Interviewer: The target is a Rieske domain-containing protein from Sulfolobaceae: MRTCLNLTEIPEGDPVKVHAGDQLVVLVRIGRKVWAISPYCPHKGADIWKGDVINEKIRCYLHGYIYDLNTGRPVFVPYPEKYGKWRETGNLVEFPVSEEGEQVCVTISGPSQ

The starting minibinder is: GVEELEQYKDPQARKLIRIYQQLQQIARGIRQGGDPEVLKQQLSWALELNDATMRRVADRIEDEGVSSAERRAAYARVKAENRIIIFALLALLN

A model of the two together, with the target as the first chain:
């Protein structure tokens, strides 16, 4: 599945939720750079588009986990190790993004590469 | 105050209101004996987010019926108020 938007339709620095067919994707734009991620926080599935973005990192609104948009990896976990398995998180699920003129296109065809 | 932004529906107004709400949650965390290092990181993030908000206000307000100058002044006041709160809370943690 491939979905394209004009670059200007993606707000600078604010996550937006868009449809790619019957699936949801979250887009983040900083300048001409765009990331496409799964709409759900890897920690407990909170709506990641309700979070905020600083310095190419996104913070989930619910529990404050921060993830690097370039790698998908968590970079800050605001709970100490005594929280055990509840504290554990995976990575952001990221989708391929290509720039095509004034548009960016997101491809959802299976696991991110 | 933050209540003067409630009439505006644009993302920057909502972000400033959300930052204020986050600061209230952090203040509660301080009173409840939360981890100072986590609270300081949350304040650092809030400061960067608050300071970044004003850069794009003009880009998003043009299409609304409220004066750009009036809205910009309200956003600046709330941004300044949030900043005062952030540094006061940082002082409590240090």
């Amino acid at each position: 599945m491939r979905t394209c938007l004009n670059l200007t339709e993606i707000p600078e620095g604010d996550p937006v939720k868009v449809h790619a067919g019957d699936q949801l994707v979250v887009l983040v734009r900083i300048g001409r750079k765009v990331w496409a991620i799964s709409p759900y926080c890897p920690h407990k599935g909170a709506d990641i588009w309700k979070g905020d973005v600083i310095n190419e990192k996104i913070r989930c609104y619910l529990h404050g986990y921060i993830y690097d948009l370039n790698t998908g990896r968590p970079v800050f976990v605001p709970y100490p190790e005594k929280y055990g398995k509840w504290r554990e998180t995976g990575n952001l699920v990221e989708f391929p993004v290509s720039e095509e003129g004034e548009q960016v296109c997101v491809t959802i065809s299976g696991p991110s590469q | 105050g933050v209540e003067e932004l409630e009439q505006y529906k644009d993302p920057q107004a909502r972000k400033l209101i959300r930052i204020y709400q986050q600061l209230q949650q952090i203040a509660r965390g301080i009173r409840q004996g939360g981890d100072p290092e986590v609270l300081k990181q949350q304040l650092s993030w809030a400061l960067e987010l608050n300071d970044a908000t004003m850069r794009r206000v003009a880009d998003r307000i043009e299409d609304e019926g409220v004066s750009s100058a009036e809205r910009r002044a309200a956003y600046a006041r709330v941004k300044a108020e949030n900043r005062i709160i952030i540094f006061a809370l940082l002082a409590l943690l240090n």

Designer: Every structure and binding change here is a computational prediction, not an observation.

Interviewer: How does the binder mutation Trp45→Gln change binding?

Designer: It is predicted to erode binding severely. Trp45, on helix 3, hydrogen-bonds to the target's Asp52 and rests against that residue, Val53, Ile54, Lys57, Arg59 and Ile66. With glutamine, no reliable complex emerges. Glutamine can hydrogen-bond, but probably cannot replace the broad ring covering these strands.

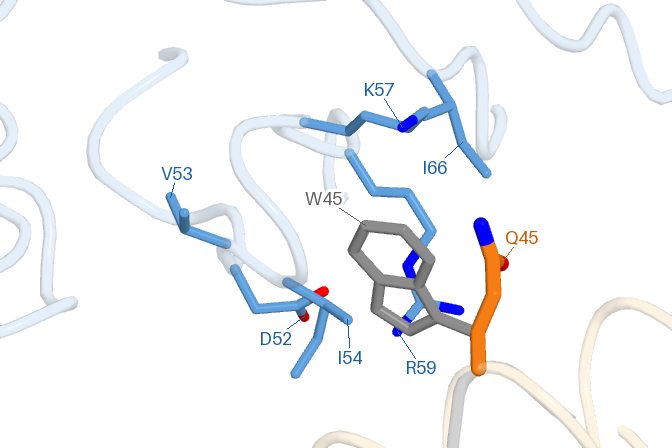
Trp45→Gln overlaid on the template's pose near target Asp52, Ile54 and Arg59, with the old side chain gray, the new orange and target residues blue. Throughout, dashed lines are the polar contacts of just the one model drawn; a bond that most other predictions lack is treated as absent in the text.

Interviewer: Does binding rise after Val38→Met with Arg56→His?

Designer: No, predicted binding falls sharply. In the template, these helix 3 residues touch target loops, Val38 at Pro78 and Arg56 at Glu12. The variant's placement is uncertain, and this pair alone cannot show which mutation is responsible.

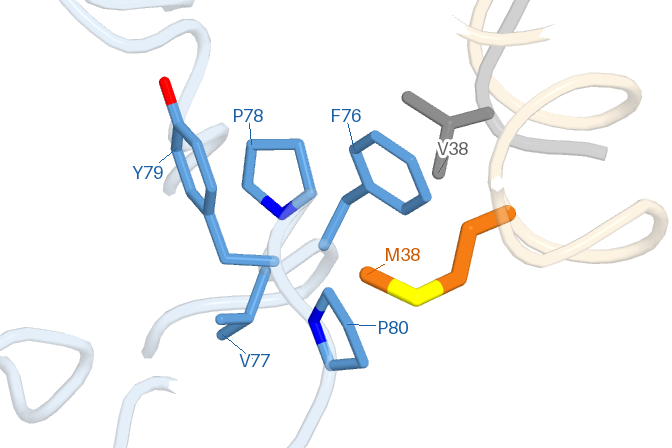
Val38→Met beside target residues Phe76 to Pro80.

Interviewer: Is Trp45→Arg expected to increase affinity?

Designer: No, a large decrease is expected, with no dependable pose. Arginine is long, but it would replace the ring with a positive charge near the target's Lys57 and Arg59, plausibly adding repulsion to lost packing.

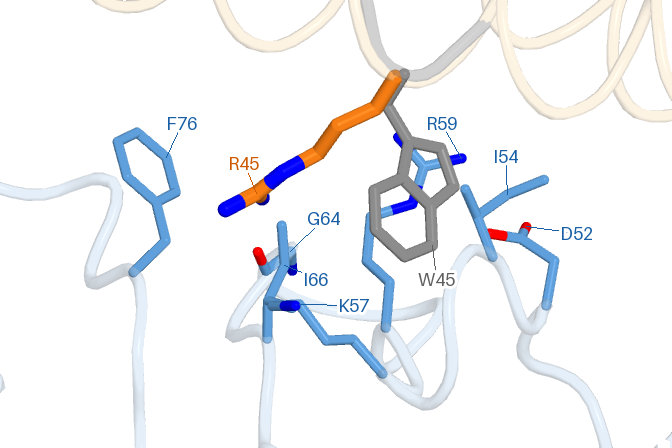
Trp45→Arg overlaid on the template's pose near target Asp52, Lys57 and Arg59.

Interviewer: Briefly, what is the expected effect of Trp45→Gln with Asn94→Gln?

Designer: It should diminish binding greatly. Asn94, at the binder's tail, has no lasting target contact. The complex is again unresolved, and Trp45→Gln suffices for that by itself.

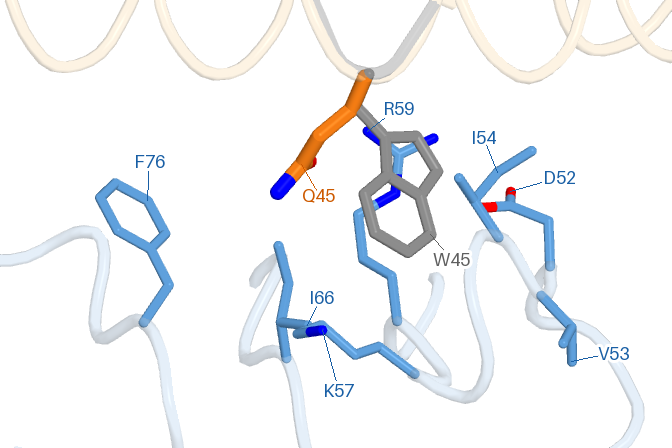
Trp45→Gln overlaid on the template's pose near target Asp52, Ile54 and Ile66.

Interviewer: Does Leu49→Phe leave binding unchanged?

Designer: No, computed binding goes far down. Leu49, one helical turn from Trp45, lies against the target's Asp52 and Ile54. Phenylalanine gives no trustworthy pose. It is also hydrophobic, so I suspect its rigid ring is the wrong shape here.

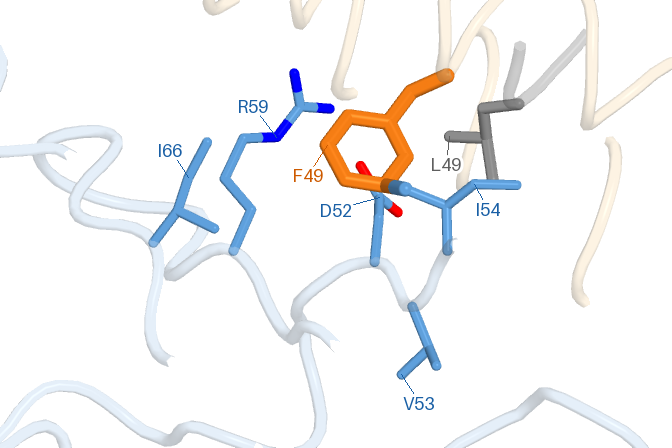
Leu49→Phe beside target Asp52, Val53 and Ile54.

Interviewer: What do Glu48→Trp and Leu49→Met together do to binding?

Designer: They weaken it greatly in the model. Both original residues touch the target's Ile54, and Glu48 also hydrogen-bonds to its Asn55. The variant has no convincing placement. Extra bulk could crowd Ile54, but I cannot separate the two mutations.

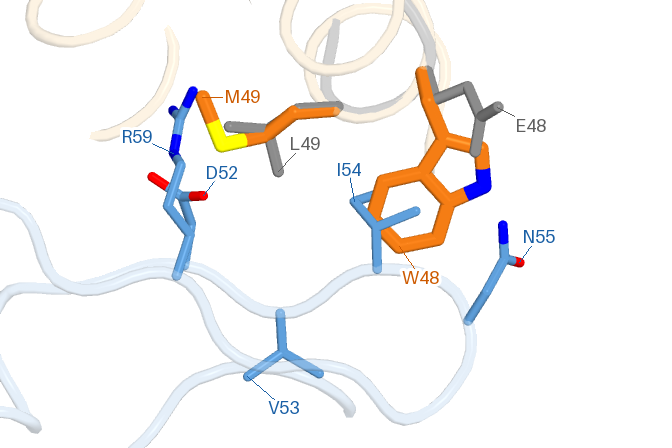
Glu48→Trp and Leu49→Met overlaid on the template's pose near target Ile54 and Asn55.

Interviewer: Does binding rise with Gln42→Arg?

Designer: No, it is predicted to fall. Gln42, on helix 3, only grazes the target's Arg59. Arginine brings a like charge close to it, and the binder's Gln22 loses its hydrogen bond to Arg59. Repulsion is the likely explanation.

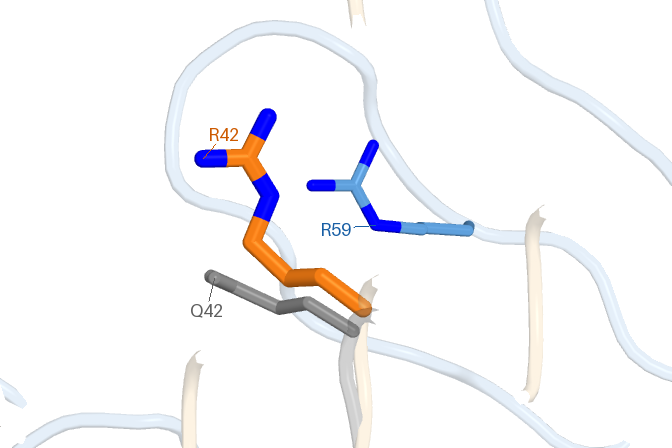
Gln42→Arg beside target Arg59.

Interviewer: Should we expect higher affinity from Arg60→His?

Designer: No, essentially no change is expected. The binder's Arg60 just brushes the target's Pro11, and histidine makes no persistent contact, so little seems to be at stake. The template remains the starting design.

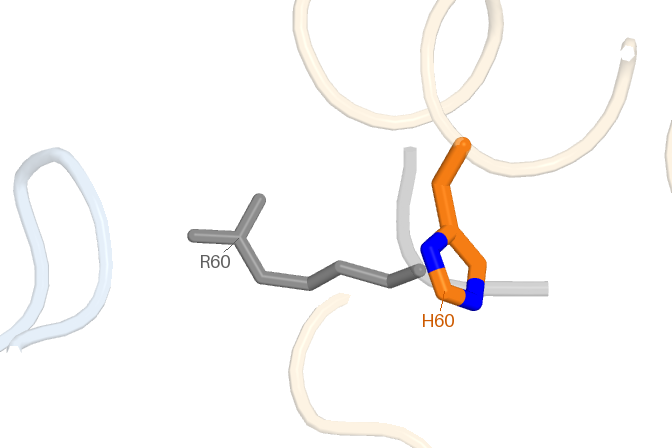
Arg60→His, with the old binder overlaid on the new pose and no target residue close enough to draw.

Interviewer: What effect should Gln41→Trp have?

Designer: It is expected to diminish binding. Gln41, on helix 3, leans on the target's Phe76. Tryptophan keeps that contact and also reaches the target's Ile66, so the contacts don't explain the decline. Touching more surface does not guarantee a better design.

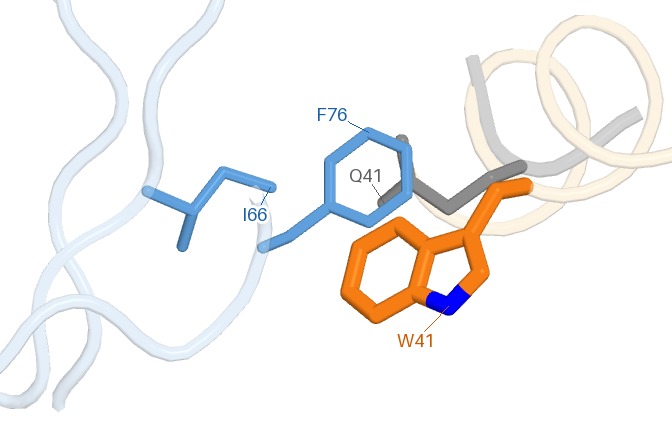
Gln41→Trp beside target Ile66 and Phe76.

Interviewer: Is binding unchanged by Gln41→Glu with Trp45→Arg?

Designer: No, modelled binding drops steeply. The residues that met the target's Phe76 and its strands both become charged, and no credible complex forms. Trp45→Arg alone does the same, so this says little about glutamate at 41.

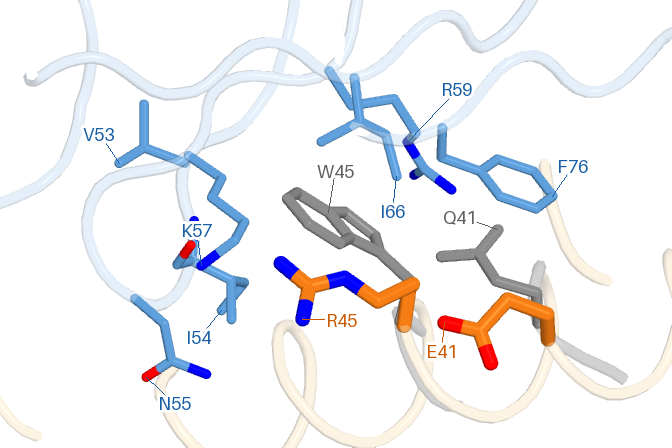
Gln41→Glu and Trp45→Arg overlaid on the template's pose near target Arg59, Ile66 and Phe76.

Interviewer: How do Val38→Ile and Glu48→Ala change binding?

Designer: They boost predicted binding, and this variant becomes the template. Where valine touched only the target's Pro78, isoleucine also reaches Phe76 and Tyr79. Ala48 keeps the contact with the target's Ile54 but gives up the hydrogen bond to Asn55. Isoleucine's extra carbon may fit the loop better, while alanine favors a helix and removes a charge beside a hydrophobic residue. Either or both could account for the gain.

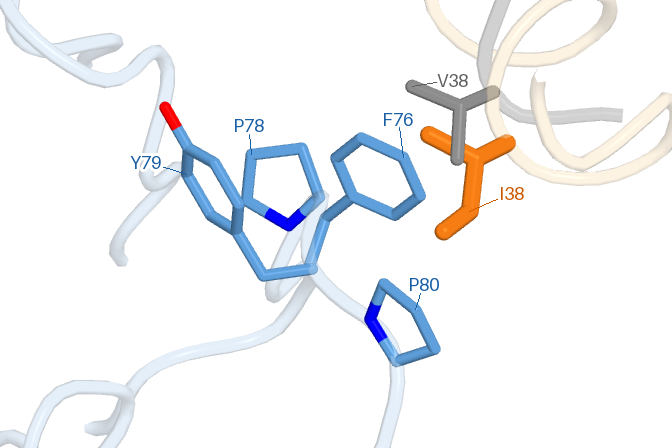
Val38→Ile beside target Phe76, Pro78, Tyr79 and Pro80.

Interviewer: Does binding rise after Gln22→Asp with Trp45→Leu?

Designer: No, it falls heavily in the prediction. Gln22, on helix 2, hydrogen-bonds to the target's Arg59 in the template, while Trp45 covers the strands. The variant cannot be placed reliably. Leucine lacks tryptophan's breadth and hydrogen-bond donor, which fits the other losses at 45, though aspartate may contribute.

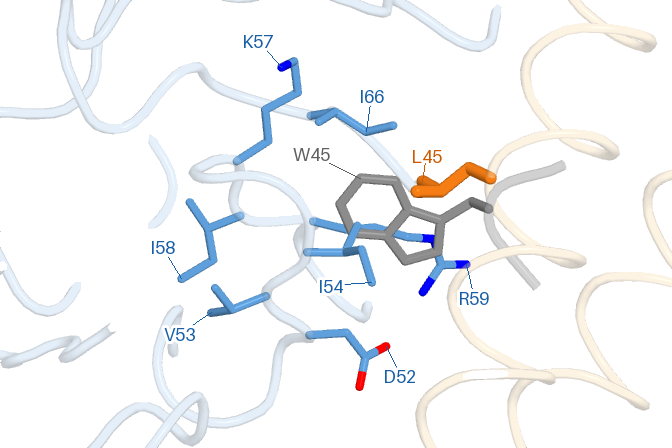
Trp45→Leu beside target Asp52, Ile54, Arg59 and Ile66.

Interviewer: Are Gln22→Asp and Leu49→Phe expected to increase affinity?

Designer: No, a large decrease is expected. Asp22 turns the hydrogen bond with the target's Arg59 into a salt bridge, and Phe49 adds target Val53 to leucine's contacts. But the binder's Trp45 loses both its hydrogen bond and its packing with Asp52 and now touches target Phe76, while Ile38 trades Phe76 for Pro80. The interface appears to shift. Leu49→Phe was damaging alone, making it the likelier cause, but that does not clear aspartate.

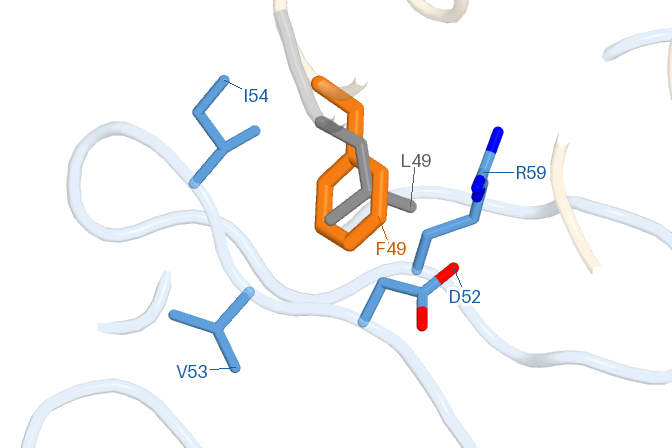
Leu49→Phe beside target Asp52, Val53, Ile54 and Arg59.

Interviewer: In short, what is expected from Lys79→Ile?

Designer: No appreciable effect on binding. At this helix 4 position of the binder, neither residue holds a target contact. Gln22's hydrogen bond to target Arg59 and Ile38's contact with target Phe76 disappear, suggesting neither is essential. The template keeps lysine.

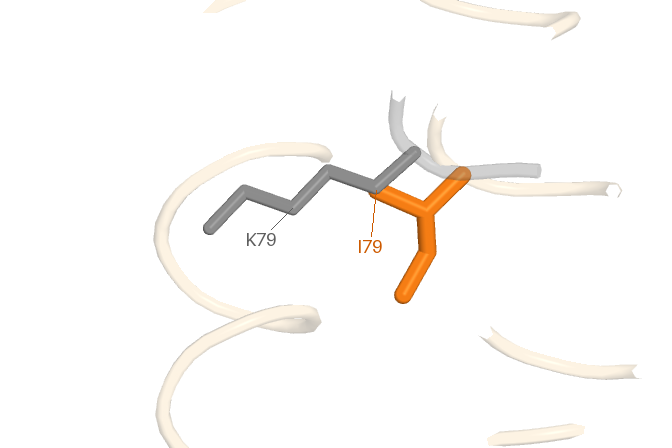
Lys79→Ile, with no target residue close enough to draw.

Interviewer: Does Ile38→Met leave binding as it is?

Designer: No, predicted binding goes down sharply. Methionine retains isoleucine's contacts with the target's Phe76, Pro78 and Tyr79 and adds Pro80, so lost contacts are not the reason. Perhaps this loop suits a compact, branched side chain better than a long, flexible one. That would also fit the earlier variant carrying Met38.

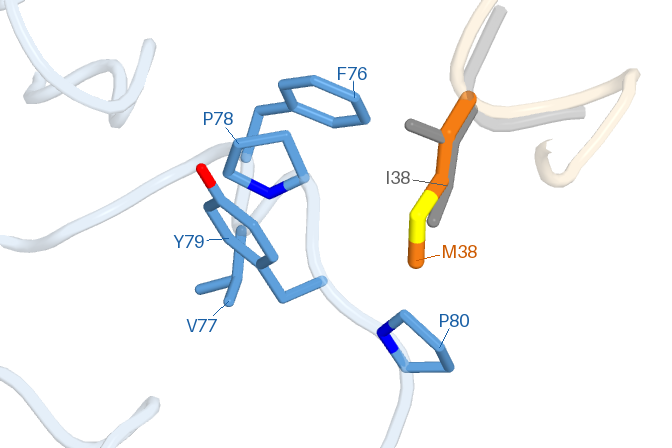
Ile38→Met beside target residues Phe76 to Pro80.

Interviewer: How does Gln22→Glu change binding?

Designer: It is predicted to strengthen binding, and it joins the template. The hydrogen bond to the target's Arg59 becomes a salt bridge. Glutamate has nearly glutamine's shape, so it probably adds charge attraction without demanding a new fit. Aspartate makes that bridge too, but is shorter and never appears without another mutation.

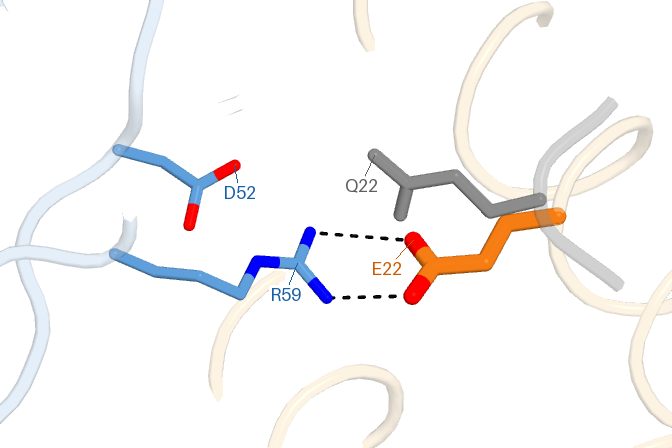
Gln22→Glu beside target Asp52 and Arg59.

Interviewer: Which design is best overall?

Designer: The one combining Gln22→Glu, Val38→Ile and Glu48→Ala, with a confidently modelled interface and far better predicted binding than the start. Its sequence is: GVEELEQYKDPQARKLIRIYQELQQIARGIRQGGDPEILKQQLSWALALNDATMRRVADRIEDEGVSSAERRAAYARVKAENRIIIFALLALLN

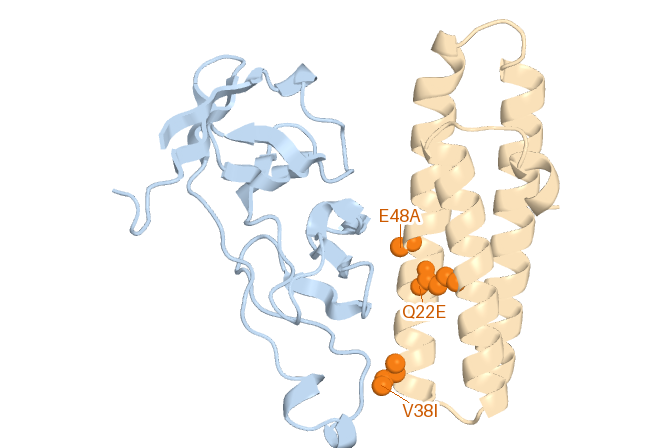
The whole final complex, with the target pale blue, the binder pale orange and side chains that differ from the start as orange spheres.

Interviewer: What does this target want from a binder?

Designer: The predictions favor tryptophan at 45, spanning the target's strands and hydrogen-bonding to its Asp52, with leucine at 49 against Asp52 and Ile54. They favor glutamate at 22, facing the target's Arg59. Isoleucine at 38, against target Pro78 and Tyr79, and alanine at 48, against Ile54, are supported as a pair.

Around these, the binder's Gln41 and Gln42 rest on target Phe76, and its Lys15 and Arg56 form salt bridges with target Asp14, although neither of those two is varied alone. Binder positions 60 and 79 tolerate the substitutions tried.

The predictions argue against replacing Trp45, placing positive charge near the target's Arg59, and using methionine at 38, tryptophan at 41 or phenylalanine at 49. On this surface, close fit and complementary charge appear to matter more than added bulk.